The target is an HTH cro/C1-type domain-containing protein from Gammaproteobacteria: MNSLAPYLDELKKMKELGSDAELARFLGVSRTHISQIRSGIHMGELLCFELALMLKRKPIELLALNRAIRSKDSRLKRYWLDIHSQCMAK

The starting binder was a nanobody of 125 residues: QVQLVESGGGSVQAGGSLRLSCAASGKTLSNYTIGWFRQAPGKEREGVAALSWDLITTYYADSVKGRFTVSLDNAKNTVYLQMNSLKPEDTALYYCAALRRIRFSFSAPESEFYWGQGTQVTVSA

The predicted pose of the binder on its target:
Amino acid sequence: MNSLAPYLDELKKMKELGSDAELARFLGVSRTHISQIRSGIHMGELLCFELALMLKRKPIELLALNRAIRSKDSRLKRYWLDIHSQCMAK
Amino acid sequence: QVQLVESGGGSVQAGGSLRLSCAASGKTLSNYTIGWFRQAPGKEREGVAALSWDLITTYYADSVKGRFTVSLDNAKNTVYLQMNSLKPEDTALYYCAALRRIRFSFSAPESEFYWGQGTQVTVSA
Repeated sequence: MNSLAPYLDELKKMKELGSDAELARFLGVSRTHISQIRSGIHMGELLCFELALMLKRKPIELLALNRAIRSKDSRLKRYWLDIHSQCMAK
Repeated sequence: QVQLVESGGGSVQAGGSLRLSCAASGKTLSNYTIGWFRQAPGKEREGVAALSWDLITTYYADSVKGRFTVSLDNAKNTVYLQMNSLKPEDTALYYCAALRRIRFSFSAPESEFYWGQGTQVTVSA
């Protein structure tokens, strides 16, 4: 998993949001910000935490992936990806 | 689309209490944040209280803190505003409003809110 886009799609289904414009409004972010996240850009940590809570997930599942995405050092990125993978292995 | 109906308004003496209800139909309130506004004659509408999407976070205008409490009954799809220690300056038409946002914002454009019809509260000295 190389972006938070699947989590955005899950929220759209859960909250019956019919478009990324509606999703952006619901989350209080720009439409451009949603597009950037879909292209593999990280989101702000508070928004990521709130997204996890809305999806009824442990925050570390989403926060680990978000930190991996923003990490420039390959060792740090691998560390966070390993943590994310451990959350998904259940 | 969500439809909101307020009830519970009325006349009360200063120091009294009232409980307002905002019943939702058409959609469940779990997809909305909910707030209360009020408007006194000749004045601008002002925000009073709101619930966040997590139902733990609340907001109160300074003028009502400690006297008003907002709550939700999920089973009845209804939001309540408990108003205690009422003062004549609390006299107003009270509206509930719903917003399809993660956090309620009193400054959102009025066209983004789903409004109830309002319920009158009158507090006599």

The site combined target loop residues Glu16 and Leu17 with helical residues including Lys15, Phe26, Leu27, Glu50, Leu53 and Met54. From the binder's CDR1, Lys27 formed a salt bridge with Glu16, and Ser30 hydrogen-bonded to Lys15. Trp53 of CDR2 rested on Leu53 and Met54, while CDR3 contributed Arg100 and Ile102.

Residues are numbered sequentially along each chain, without an antibody numbering scheme. All structures and binding effects described here were computed, and none was tested experimentally. Each variant was made from, and compared with, the best design so far, called the incumbent.

## Variant 1: R101K and E112N

Two CDR3 residues were replaced: Arg101, which grazed target Arg25 and Phe26, and Glu112, which grazed Arg25. Predicted binding was weaker. The binder could not be placed reliably, and such faint original contacts do not explain the loss.

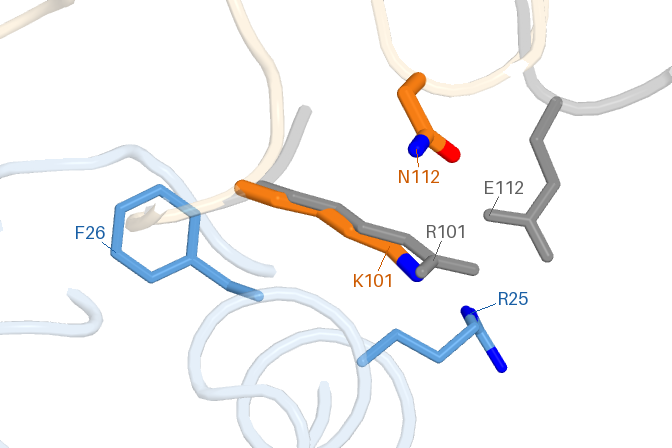
R101K and E112N are shown with old side chains in gray, new ones in orange, and target Arg25 and Phe26 in blue. The close-ups each come from a single predicted structure, whose polar contacts are dashed; a bond that most other predictions lack is treated as absent in the text.

## Variant 2: S30D and R100H

The backbone of binder Ser30 hydrogen-bonded to target Lys15, and Arg100 bonded to the target backbone at Lys15 and Glu16. Replacing both gave a predicted loss, with no dependable pose. Histidine may have lacked arginine's reach, although the new aspartate could also be responsible.

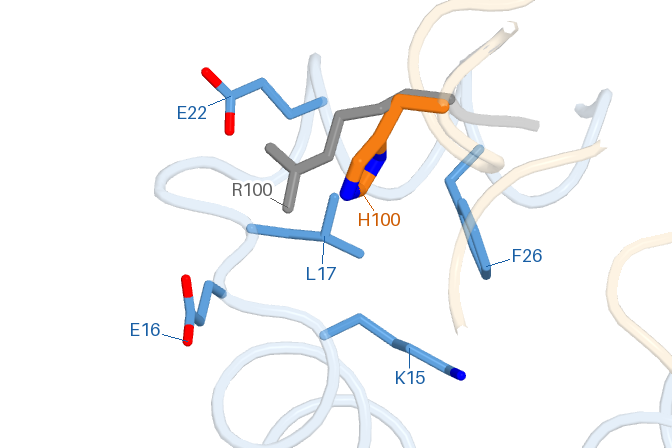
R100H is overlaid on the incumbent's pose, near target Lys15, Glu16 and Leu17.

## Variant 3: R100S and I102V

Along with Arg100, this variant shortened binder Ile102, which shared a backbone hydrogen bond with target Phe26 and lay against Phe26, Leu27, Glu50 and Met54. The calculation disfavored the pair and left the pose uncertain. Two smaller side chains would plausibly cover less of the target.

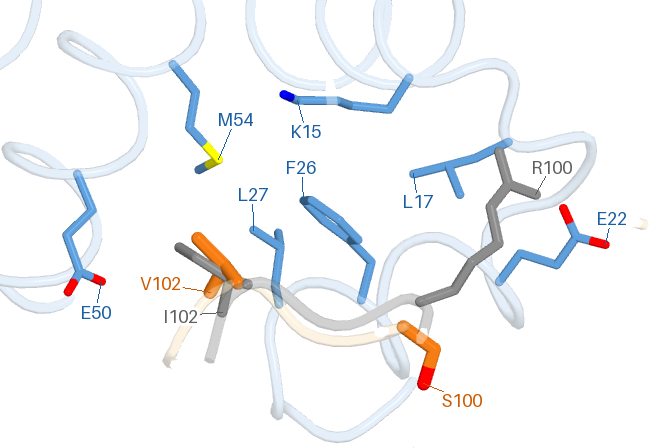
R100S and I102V appear with target residues including Lys15, Phe26, Leu27 and Met54.

## Variant 4: R100Y and R101I

Tyrosine replaced the binder's hydrogen-bonding Arg100, and isoleucine its lightly engaged neighbor Arg101. Predicted affinity was lower. No trustworthy complex emerged, so the effect of adding a ring could not be separated from that of removing two positive charges.

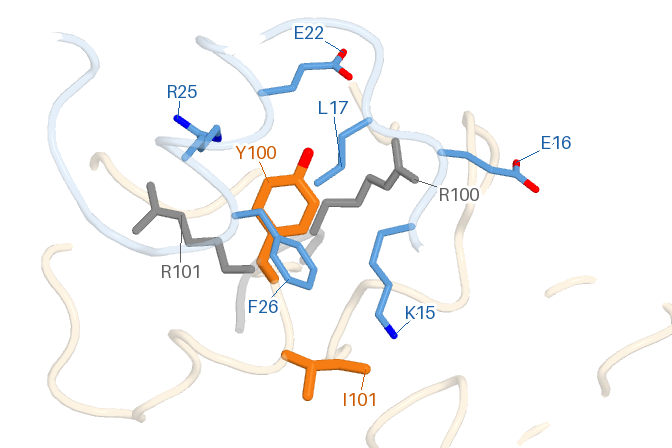
R100Y and R101I are drawn near target Lys15, Glu16, Arg25 and Phe26.

## Variant 5: R100P and R101H

The same arginines, facing target Lys15 and Glu16 on one side and Arg25 and Phe26 on the other, became proline and histidine. This was predicted to diminish binding, and the pose was unresolved. Proline donates no hydrogen bond and restricts the backbone, either of which might have contributed.

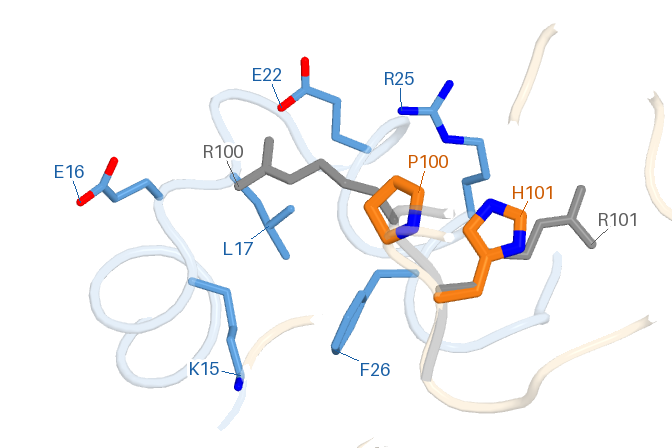
R100P and R101H are shown beside target Lys15, Glu16, Arg25 and Phe26.

## Variant 6: R101G

This change removed the side chain of binder Arg101, which only brushed target Arg25 and Phe26. The result was a predicted loss, without a reliable pose. Arginine may have mattered here through charge or loop shape more than direct contact.

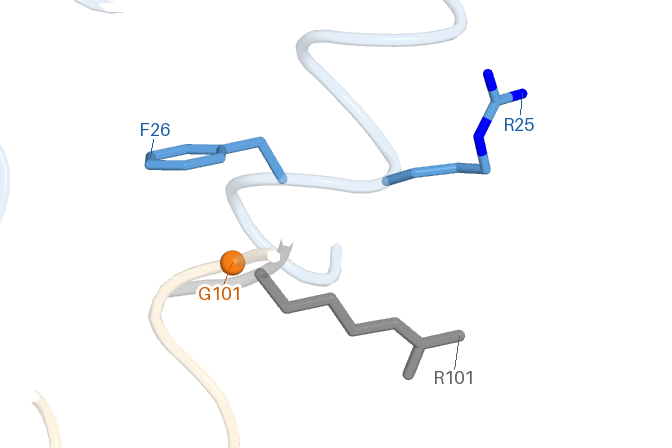
R101G appears next to target Arg25 and Phe26.

## Variant 7: I102V and E112Y

Binder Ile102, seated on the target's hydrophobic patch around Phe26, was shortened, while Glu112, near target Arg25, became tyrosine. Predicted binding was much weaker, and the binder's placement was doubtful. Valine may fill the patch less well, but it was never tested alone.

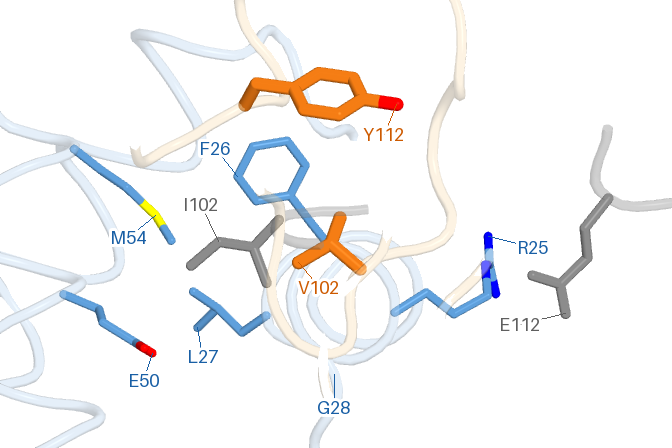
I102V and E112Y are drawn with target Arg25, Phe26, Leu27 and Met54.

## Variant 8: R100M

Only binder Arg100 changed, giving up the group that bonded to the backbone of target Lys15 and Glu16. Methionine was disfavored by the calculation. No firm pose was obtained, but a flexible nonpolar chain apparently offered too little in exchange for that bonding.

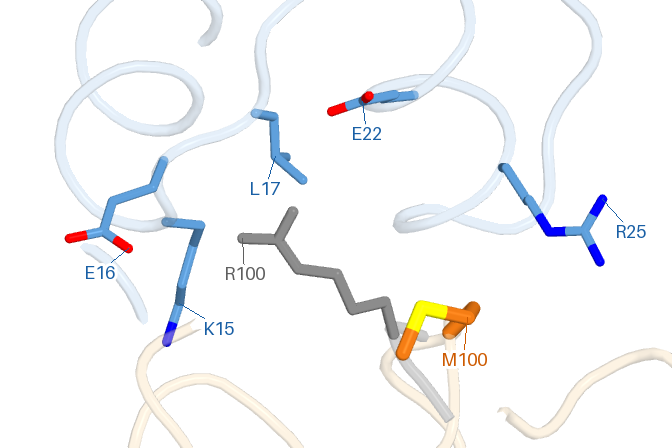
R100M is shown among target Lys15, Glu16, Leu17, Glu22 and Arg25.

## Variant 9: S30Y

A bulky ring replaced binder Ser30, whose backbone bonded to target Lys15. Predicted affinity fell, and the complex was poorly defined. Tyrosine retains the same backbone groups, so its size may have disturbed the seating of CDR1.

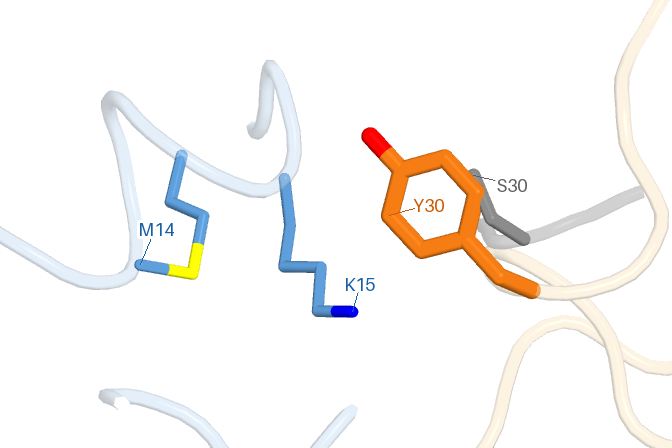
S30Y appears beside target Met14 and Lys15.

## Variant 10: R100Y and E112W

Aromatic residues replaced binder Arg100, bonded to the target backbone, and Glu112, at the fringe of target Arg25. The predicted loss was large, with no credible pose. It exceeded that of variant 4, which also carried Tyr100, hinting that bulk or lost charge at position 112 was costly.

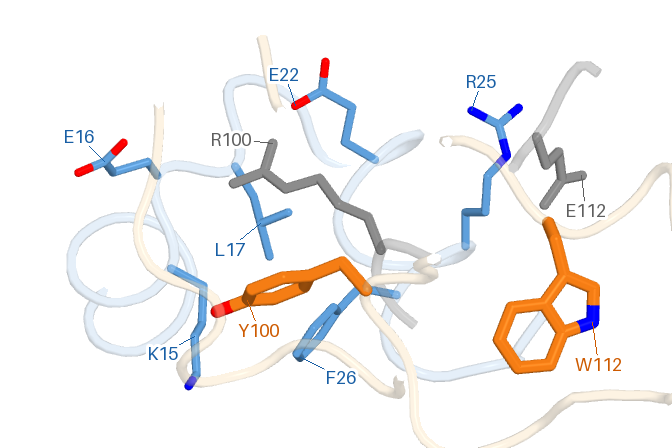
R100Y and E112W are overlaid on the incumbent's pose, with target Lys15, Glu16, Arg25 and Phe26.

## Variant 11: R101Y

Tyrosine took the place of binder Arg101, in marginal contact with target Arg25 and Phe26. The change was predicted to diminish binding. With the pose unsettled, nothing showed that the ring could make use of either neighbor.

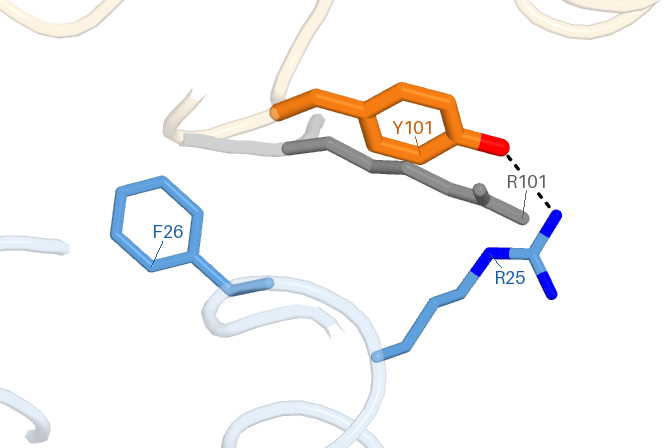
R101Y is drawn with target Arg25 and Phe26.

## Variant 12: N31Q

Binder Asn31, which skimmed target Met14, Lys15 and Phe26, was lengthened by one methylene group. Predicted binding was essentially unchanged. Gln31 settled against Lys15 and Glu16, but the closer contact brought no evident advantage, and the starting design remained the incumbent.

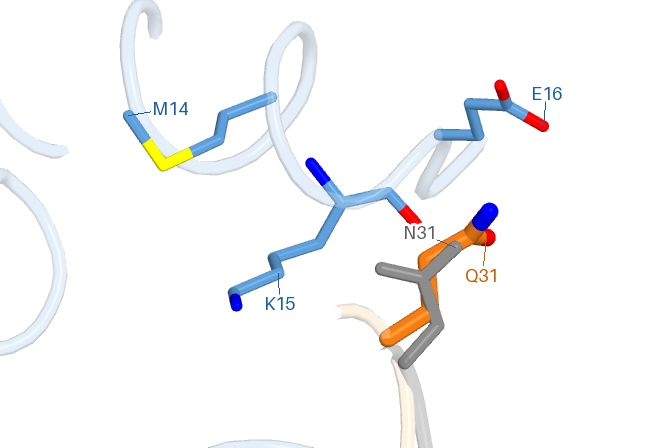
N31Q is shown near target Met14, Lys15 and Glu16.

## Variant 13: R100F and R101G

Phenylalanine replaced binder Arg100, ending its side-chain bonds to target Lys15 and Glu16, and glycine replaced the peripheral Arg101. The predicted gain was large, and this variant became the incumbent.

The binder shifted, with Phe100 lying against target Leu17, Glu22, Arg25 and Phe26, while Gly101 remained peripheral. Binder Ser30 lost its bond to Lys15, but Asn31 now bonded to that residue's backbone and pressed against Lys15 and Phe26.

The ring probably suited a surface made of leucine, phenylalanine and the carbon stems of charged side chains. Since R101G alone had been disfavored, Phe100 made the difference in the glycine background. Whether it needed glycine's flexibility is unknown. The earlier Tyr100 variants had different partner changes, so their losses cannot be assigned to the hydroxyl group.

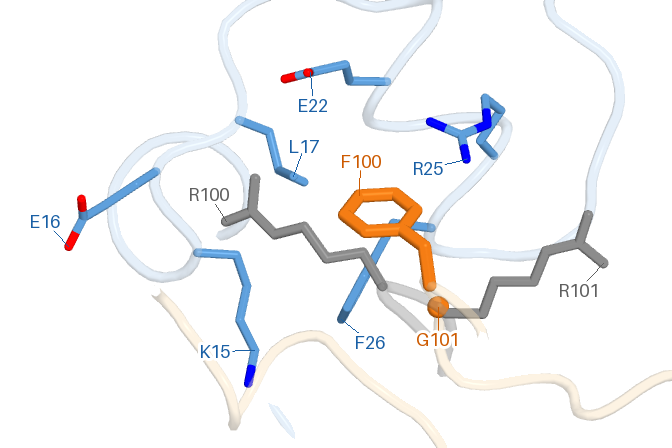
R100F and R101G appear with target residues including Leu17, Glu22, Arg25 and Phe26.

## Variant 14: I102D

In the new incumbent, Ile102 kept its backbone bond to target Phe26 and nestled against Phe26, Leu27 and Met54. With aspartate there, predicted affinity was far lower and no reliable pose remained. Burying a carboxylate against nonpolar side chains probably cost hydration without supplying a partner for the charge.

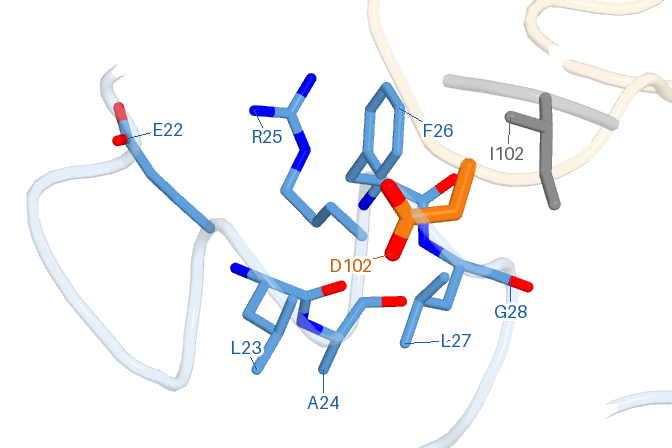
I102D is overlaid on the incumbent's pose, beside target Arg25, Phe26 and Leu27.

## Variant 15: T28N

Binder Thr28 in CDR1 had only glancing contact with target Glu16. Asparagine was predicted to boost binding and was carried forward. Asn28 lightly touched Lys15 and Glu16, and binder Ser30 gained a hydrogen bond to Lys15, suggesting an indirect benefit through the positioning of the loop.

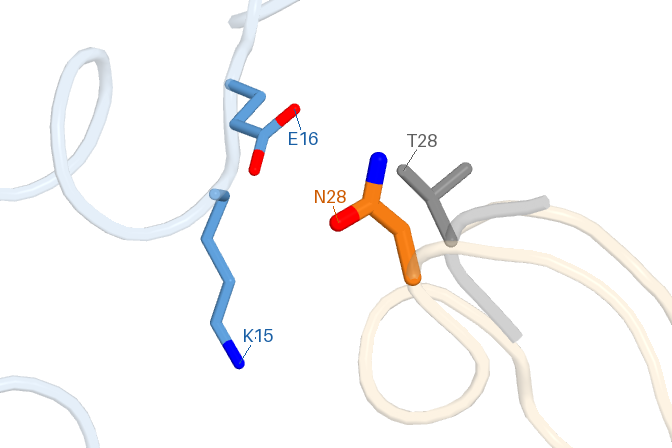
T28N is drawn beside target Lys15 and Glu16.

## Variant 16: S52N and I56G

Neither Ser52 nor Ile56, both in the binder's CDR2, had a persistent contact with the target. The calculation favored their replacement, and both changes entered the incumbent. The new residues made no lasting contact either, so contacts do not explain the gain. An effect on the shape of the intervening loop is one possibility.

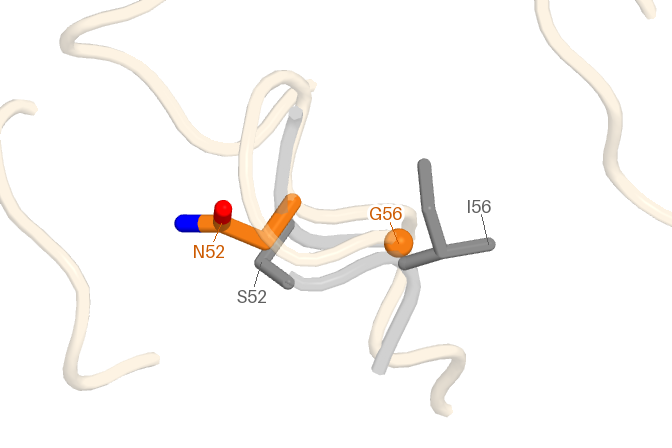
S52N and I56G are shown with no target residue close enough to draw.

## Variant 17: N31T and D54K

Binder Asn31 bonded to the backbone of target Lys15 and leaned on Lys15 and Phe26, while Asp54 formed salt bridges with target Lys15 and Lys56. Changing both made predicted binding much weaker.

Thr31 kept the packing but lost the hydrogen bond, Lys54 scarcely reached Lys15, and binder Leu55 lost its contact with target Met54. Reversing a charge beside two lysines was a likely cause, though the missing hydrogen bond may have shared in the loss.

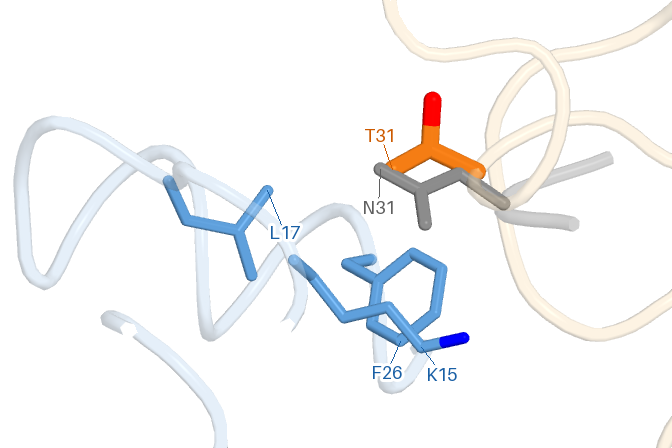
N31T appears with target Lys15, Leu17 and Phe26.

## Variant 18: F100K and R103Y

Binder Phe100 covered target Leu17, Glu22, Arg25 and Phe26, and Arg103 formed a salt bridge with target Glu50. Replacing them produced a large predicted loss and an indeterminate pose. Lysine lacks the ring's flat surface and tyrosine lacks arginine's charge, so either change could have been damaging.

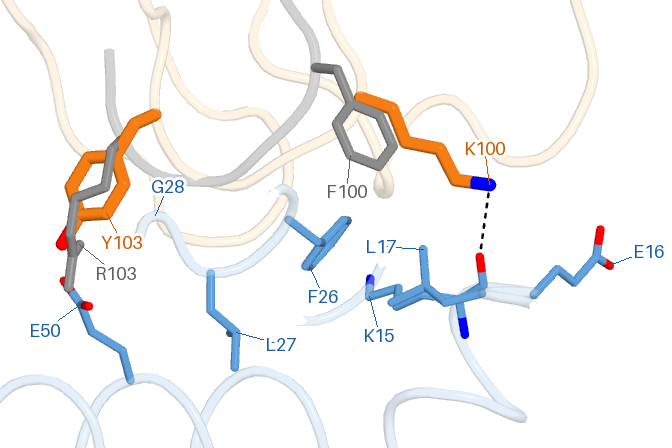
F100K and R103Y are drawn with target residues including Leu17, Phe26 and Glu50.

## Variant 19: D54K and F100D

Lysine replaced binder Asp54, the partner of target Lys15 and Lys56, and aspartate replaced Phe100 on the surface around target Leu17 and Phe26. The calculation strongly disfavored the pair and gave no secure placement. Repulsion may have acted at both sites, with Lys54 facing lysines and Asp100 near target Glu22, on top of the lost aromatic packing.

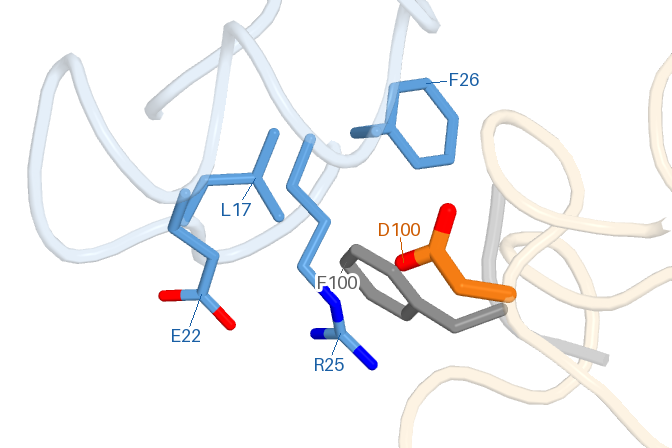
F100D is overlaid on the incumbent's pose, among target Leu17, Glu22, Arg25 and Phe26.

## The resulting design and the target's preferences

The best design was variant 16, which carried T28N, S52N, I56G, R100F and R101G. Its interface was modeled with confidence, and its predicted binding was far stronger than that of the starting nanobody.

Its sequence was: QVQLVESGGGSVQAGGSLRLSCAASGKNLSNYTIGWFRQAPGKEREGVAALNWDLGTTYYADSVKGRFTVSLDNAKNTVYLQMNSLKPEDTALYYCAALFGIRFSFSAPESEFYWGQGTQVTVSA

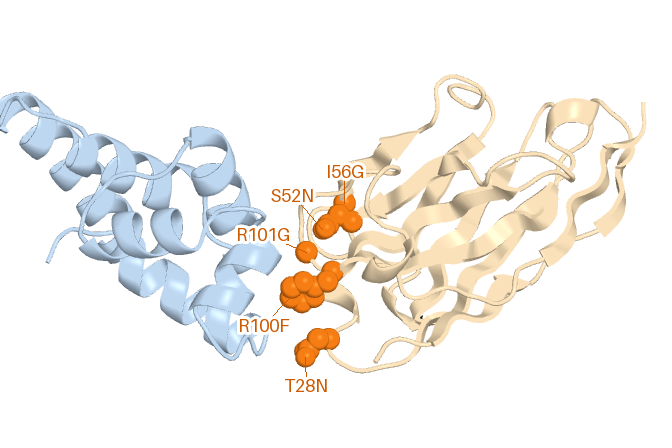
The whole complex shows the target in pale blue and the binder in pale orange, with side chains that differ from the start as orange spheres.

The predictions favor a nonpolar center built around target Phe26. On the binder, this means phenylalanine at 100, accompanied by Gly101, to cover target Leu17 and Phe26. It also means isoleucine at 102, with its backbone bonded to Phe26 and its side chain against Phe26, Leu27 and Met54. Binder Leu55 extends the packing to target Glu50, Leu53 and Met54.

Around that center, the predictions favor complementary charges and small polar side chains. Binder Asp54 pairs with target Lys15 and Lys56, and binder Arg103 with target Glu50. In CDR1, Ser30 and Asn31 hydrogen-bond to target Lys15, while Asn28 rests on Glu16. Asn52 and Gly56 are favored together despite making no steady contact.

The changes to avoid, by these calculations, are aspartate at binder position 102 and a bulky ring at 30. Charged replacements for Phe100, lysine at 54, tyrosine at 103 and aromatic residues at 112 also appear unfavorable, although each was seen only alongside another change.